# Mutating a helical minibinder against a CdiI immunity protein

The surface covered by the binder was a compact patch on a CdiI immunity protein domain-containing protein from Gammaproteobacteria. Loops and short helical stretches there presented a histidine, a proline, an arginine, an aspartate and several tyrosines. Every structure and every effect on binding described here came from computation, not from measurement.

Target sequence: MNLKEHTERICSLLEHSSYEEEAESIQDMYYKVEHLETNHAERISALENLISRCHPRWLGDYYIAGLSYQEWTNLIASFKKKLLKEIKRSRN

Starting binder, 66 residues: NNLDMSNFSPEDRRDVEKIFVEFEALRPKLTAEEFESFRSRMLAAKTYEEFYAVFYEAKLLVRERQ

Predicted complex (target, then binder):
Amino acid sequence: MNLKEHTERICSLLEHSSYEEEAESIQDMYYKVEHLETNHAERISALENLISRCHPRWLGDYYIAGLSYQEWTNLIASFKKKLLKEIKRSRN
Amino acid sequence: NNLDMSNFSPEDRRDVEKIFVEFEALRPKLTAEEFESFRSRMLAAKTYEEFYAVFYEAKLLVRERQ
């Protein structure tokens, strides 16, 4: 699952669990990642913002319909790994 | 009753006290047996992720009762 597909999956799960504001905020950040140049400061800031959400006390605290806590936190961890790879490329 | 935080990041260690305050606030909504069971499991955790998973389980149980 590429970064775009991963973002869409997380946002879909949040929306179906009634966390529409969080899903919209993630989509707004990812729009910058998708549409700004790799080394653009605003793109890097959006990646940092998304990475910061990948924590038990932020995304991990949502109650996701149809997923166990382990399934949800595994999805978040996988998303974080992809974001870290992407931001590493931006900083080189 | 000492949590082994040797595998916690500095940021996560700072959050532990706040988590225990939040956990204590769940006491009126849990049985004494449930509260002590969750507390013992939190104290037995070896990583922050294990620690938080037990706390999350307690919050979920309380949420389901409301």

The binder met this patch with helices 1 and 3. Each variant was made from the template, meaning the best design up to that point, and was compared with it. All mutations were in the binder.

## D15→E and Y56→K

Binder D15 formed a salt bridge with target R57. Y56, on helix 3, lay against target D61, Y63 and Y69 and hydrogen-bonded to the backbone of Y62.

Predicted binding was much weaker, and the template was kept. No reliable complex emerged. A flexible lysine may have been a poor substitute for a ring among the target's tyrosines, although the longer acid at 15 could also have been responsible.

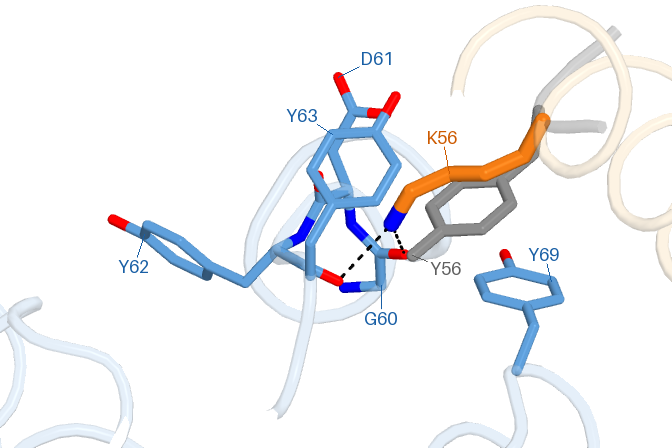
Y56→K near target D61, Y62, Y63 and Y69, with the old side chain gray, the new one orange and target residues blue. Here and below, any dashes link polar atoms that lie close in one sampled model; only those that persist from model to model count as bonds in the text.

## E22→G and R63→M

E22, on helix 1, also paired with target R57, while binder R63 rested against target Y63.

The pair was predicted to be very harmful and was dropped. The binder could not be placed with confidence. Glycine removed a negative charge and tends to loosen helices, and methionine removed a cation from beside an aromatic ring, so either could have contributed.

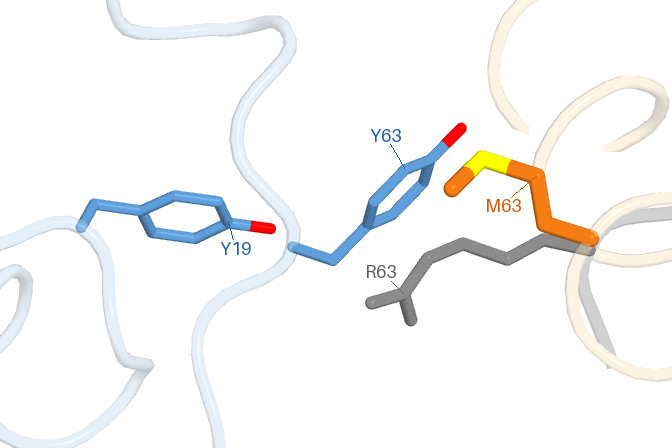
R63→M near target Y19 and Y63, with the variant overlaid on the template's pose.

## L60→E and R63→W

Both original residues sat on helix 3 and leaned on target Y63.

This variant had far weaker predicted binding, with no dependable pose, and was set aside. Glutamate replaced a hydrophobic contact with a charge near target D61, and tryptophan added rigid bulk. Their effects were not separated.

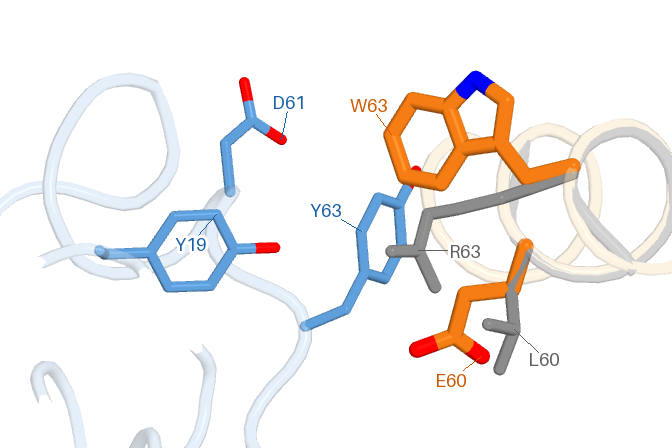
R63→W and L60→E near target Y19, D61 and Y63, superimposed on the template's pose.

## K18→A, I19→V, A32→E and Y56→H

K18 and A32 had no lasting target contact, and I19 only grazed target R57. Y56 sat among target D61, Y63 and Y69, bonded to the Y62 backbone.

Predicted binding was stronger, and this variant became the template. H56 stayed against target Y63 and Y69 but lacked the D61 contact and the backbone hydrogen bond. A18 and V19 brushed R57, and E32 made no steady contact. Removing a lysine near the target's arginine may have eased repulsion, or the smaller ring may have fitted better, but no single mutation could be credited.

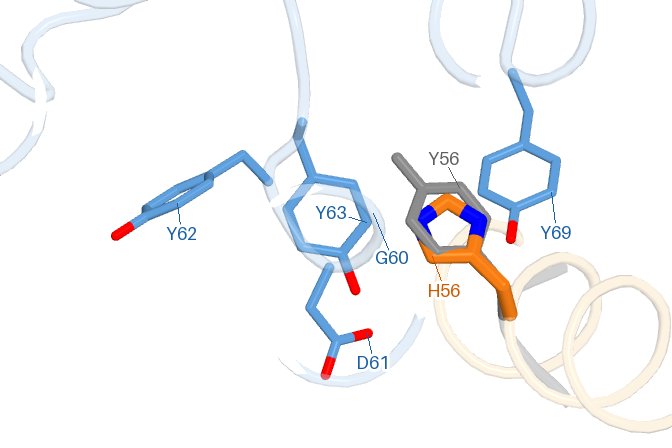
Y56→H beside target D61, Y62, Y63 and Y69.

## F23→L

F23, on helix 1, made no sustained contact with the target.

The mutation was predicted to be helpful and was carried forward. L23 had no steady target contact either, so the interface did not explain the gain. Leucine favors helices and may have improved the binder's own packing.

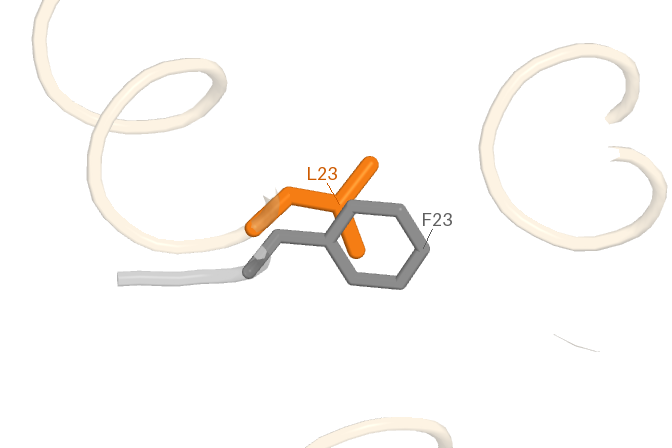
F23→L, with no target residue near enough to be drawn.

## V19→K

V19 made only glancing contact with target R57.

With lysine there, predicted binding was much weaker, so valine stayed. K19 had no steady target contact, and the surrounding interactions shifted. Target R57 lost its salt bridge to binder E22, gaining bridges to E11 and D12 and a hydrogen bond to Y48, while Y48 left target H55. The added positive charge probably pushed R57 away from E22, and the new pairings did not appear to compensate.

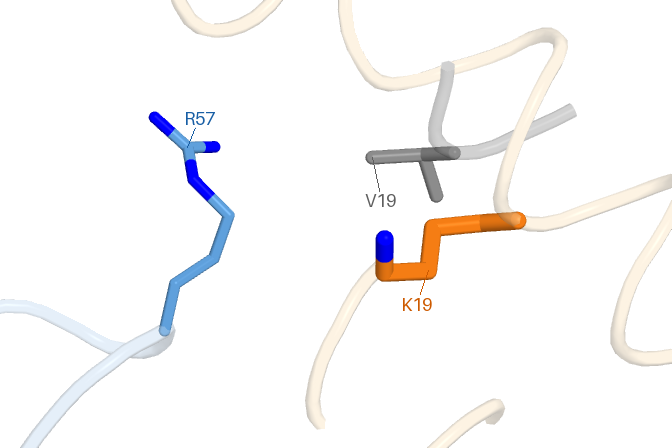
V19→K next to target R57.

## R13→K, Y48→F, Y52→W and K59→R

R13 had no regular target partner. Y48 lay on target H55 and P56. Y52 touched target P56, R57 and D61 and hydrogen-bonded to D61, which also formed a salt bridge with binder K59.

Together these were predicted to be strongly harmful, and none was retained. No convincing pose was found. Although each swap was chemically conservative, both tyrosine hydroxyls disappeared and position 52 grew bulkier. Disturbed bonding around target D61 was one plausible cause.

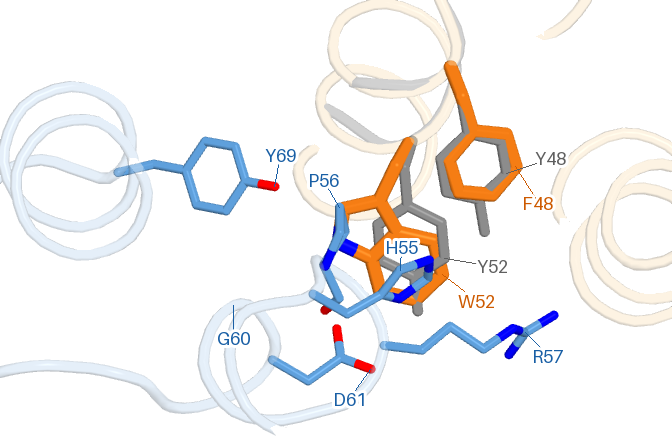
Y52→W and Y48→F near target H55, P56, R57 and D61, with the variant placed on the template's pose.

## V19→S and H56→Y

V19 lightly touched target R57, and H56 rested on target Y63 and Y69.

Predicted binding became far weaker, and the template stood. The complex was too uncertain to show new contacts. Tyrosine had been accommodated at 56 in the starting design, which cast suspicion on the small, polar serine, though tyrosine might have fitted the altered template less well.

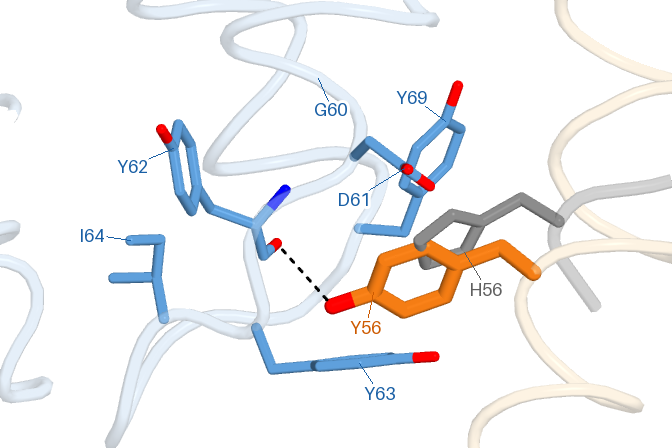
H56→Y among target D61, Y62, Y63 and Y69.

## K29→Y, E32→A, H56→N and L60→V

Neither K29, in a loop, nor E32, on helix 2, held a target contact. H56 lay against target Y63 and Y69, and L60 against Y63.

The combination was predicted to be very harmful and was discarded. It gave no trustworthy binding geometry. Asparagine lacked a ring and valine was shorter than leucine, so packing around target Y63 may have thinned, but the other mutations could not be excluded.

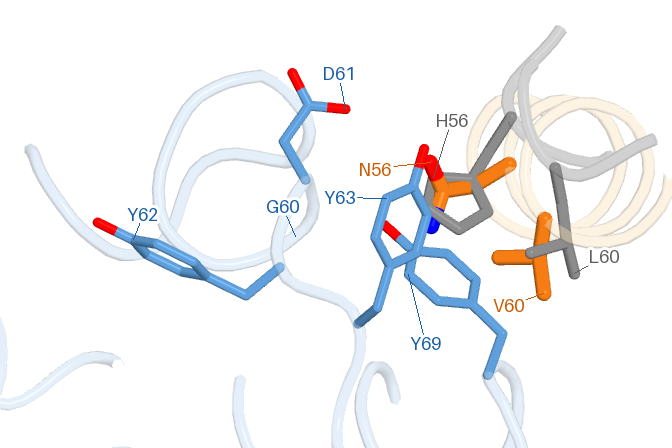
H56→N and L60→V near target D61, Y63 and Y69.

## E22→Q

E22 was salt-bridged to target R57.

This single change made predicted binding much weaker and was rejected. The binder no longer had a well-defined position. Glutamine has nearly the shape of glutamate but is neutral, suggesting that the negative charge itself mattered.

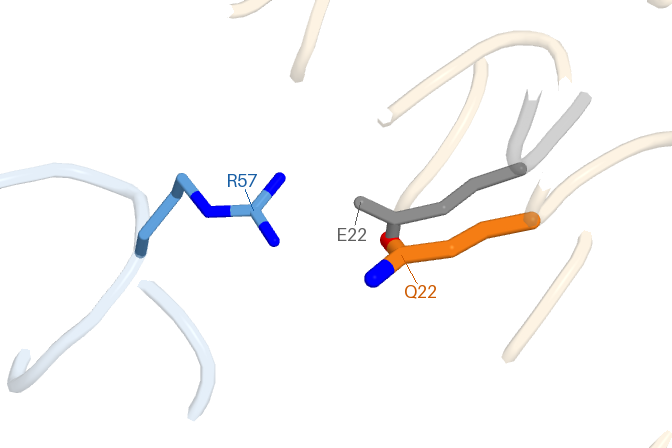
E22→Q beside target R57.

## V19→Y and Y48→W

V19 sat at the fringe of target R57, and Y48 covered target H55 and P56.

Much weaker binding was predicted, leaving the template unchanged. No pose could be trusted. Both replacements were larger and may have crowded this loop of the target.

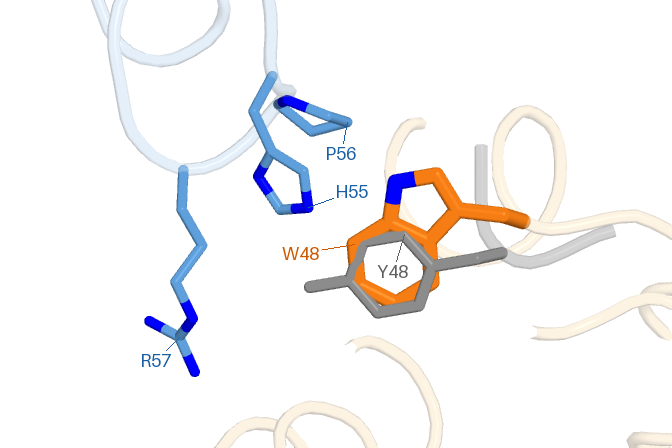
Y48→W near target H55, P56 and R57, overlaid on the template's pose.

## Y48→D

The ring of Y48 lay against target H55 and P56.

Aspartate was predicted to be highly harmful and was not adopted. No credible complex formed in the model. Proline and histidine rings pair well with aromatic faces, a surface that a short, charged side chain probably could not replace.

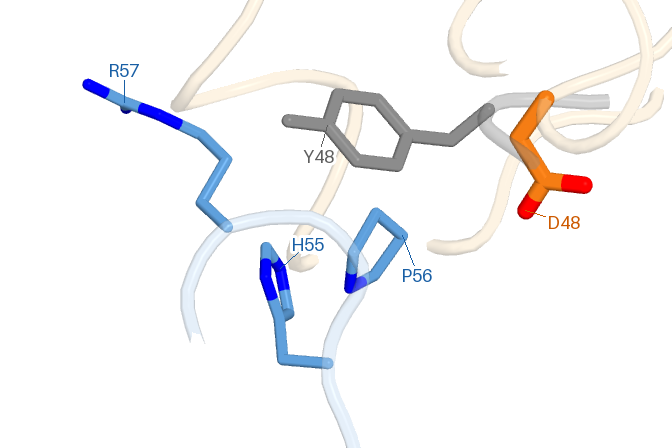
Y48→D near target H55, P56 and R57.

## E49→T and V54→P

Both positions were on helix 3. E49 just reached target P56, and V54 had no persistent target contact.

Predicted binding was much stronger, and the variant became the template. T49 settled against target Y69 and T73, while P54 made no steady contact. Binder H56 gained hydrogen bonds to target D61 and the Y62 backbone, and its own backbone bonded to target Y63.

Threonine, small and uncharged, may have suited the target helix better than glutamate. Proline usually disrupts helices, but here it may have adjusted helix 3 enough to reposition H56. Neither mutation was tested alone.

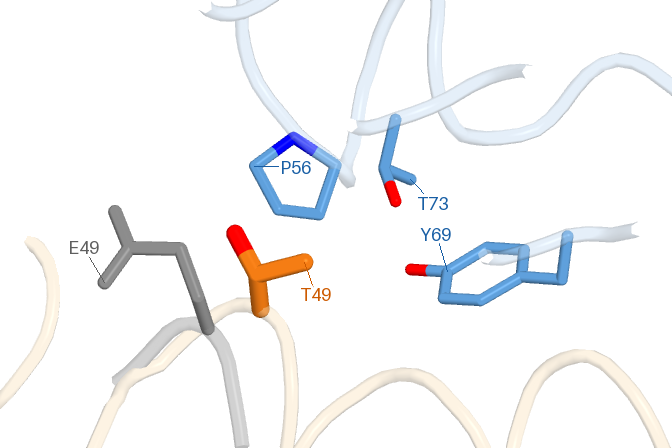
E49→T near target P56, Y69 and T73.

## Y48→M

In the new template, Y48 still contacted target H55 and P56.

Methionine gave far weaker predicted binding, so tyrosine remained. The binding mode was unresolved. Together with the aspartate result, this suggested that hydrophobicity alone was insufficient and that tyrosine's particular shape, perhaps including its hydroxyl, mattered.

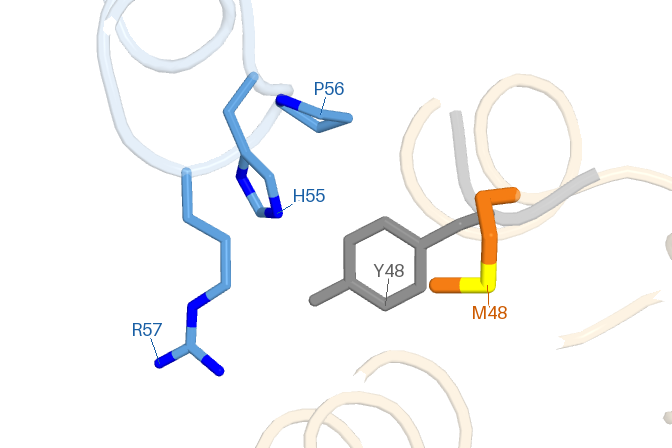
Y48→M near target H55, P56 and R57.

## D12→T and E22→D

D12, on helix 1, hydrogen-bonded to target H55, and E22 paired with target R57.

These mutations were predicted to be very harmful and were left out. The model yielded no firm placement. Aspartate kept the charge at 22 but may have been too short to reach R57, while threonine may have disrupted the bond to H55.

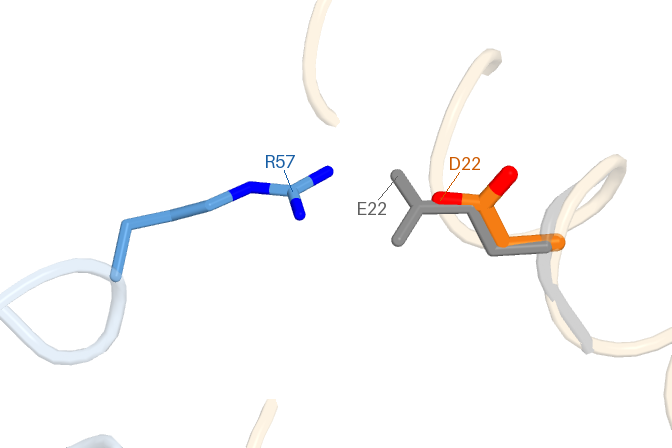
E22→D beside target R57, with the variant superimposed on the template's pose.

## D12→N and A53→M

D12 was bonded to target H55, and A53, on helix 3, sat against target Y69.

Predicted binding was weaker, and the template was retained. N12 still hydrogen-bonded to H55 and M53 still touched Y69, so the contacts did not account for the decline. Lost charge at 12 or crowding at 53 were possible causes.

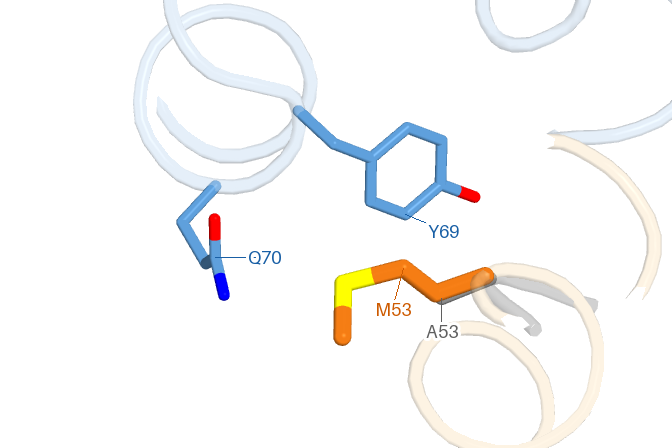
A53→M near target Y69 and Q70.

## The resulting design

The best design overall carried K18→A, I19→V, F23→L, A32→E, E49→T, V54→P and Y56→H. Its predicted binding was much stronger than that of the starting binder, and its interface was modelled with confidence.

Final binder: NNLDMSNFSPEDRRDVEAVFVELEALRPKLTEEEFESFRSRMLAAKTYTEFYAPFHEAKLLVRERQ

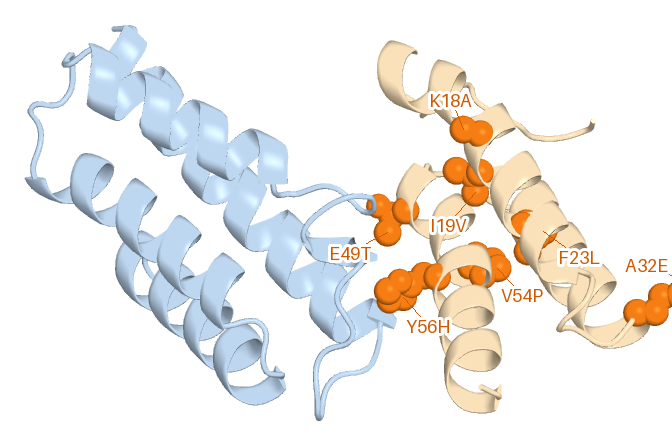
The whole final complex, with the target pale blue, the binder pale orange and side chains that differ from the start as orange spheres.

## What this target wants from a binder

The predictions favored acids around target R57, supplied by binder D15 and E22, with a modest hydrophobic residue at 19. Neutralizing E22 or placing lysine at 19 was each enough to weaken predicted binding sharply. At target H55 and P56 they favored tyrosine at binder position 48, where aspartate and methionine both fared badly, with D12 bonding to H55 nearby.

In the best model, target D61 was held by hydrogen bonds from binder Y52 and H56 and a salt bridge from K59. Target Y63 was met by binder H56, L60 and R63, and target Y69 by H56 and the small side chains T49 and A53. These preferences were less certain, because those positions changed only in combinations.

Overall, the predictions favored keeping the rings and paired charges, and avoiding added positive charge beside target R57 or extra bulk at the interface. They also favored L23, which made no steady target contact, so the binder's own structure deserved attention too.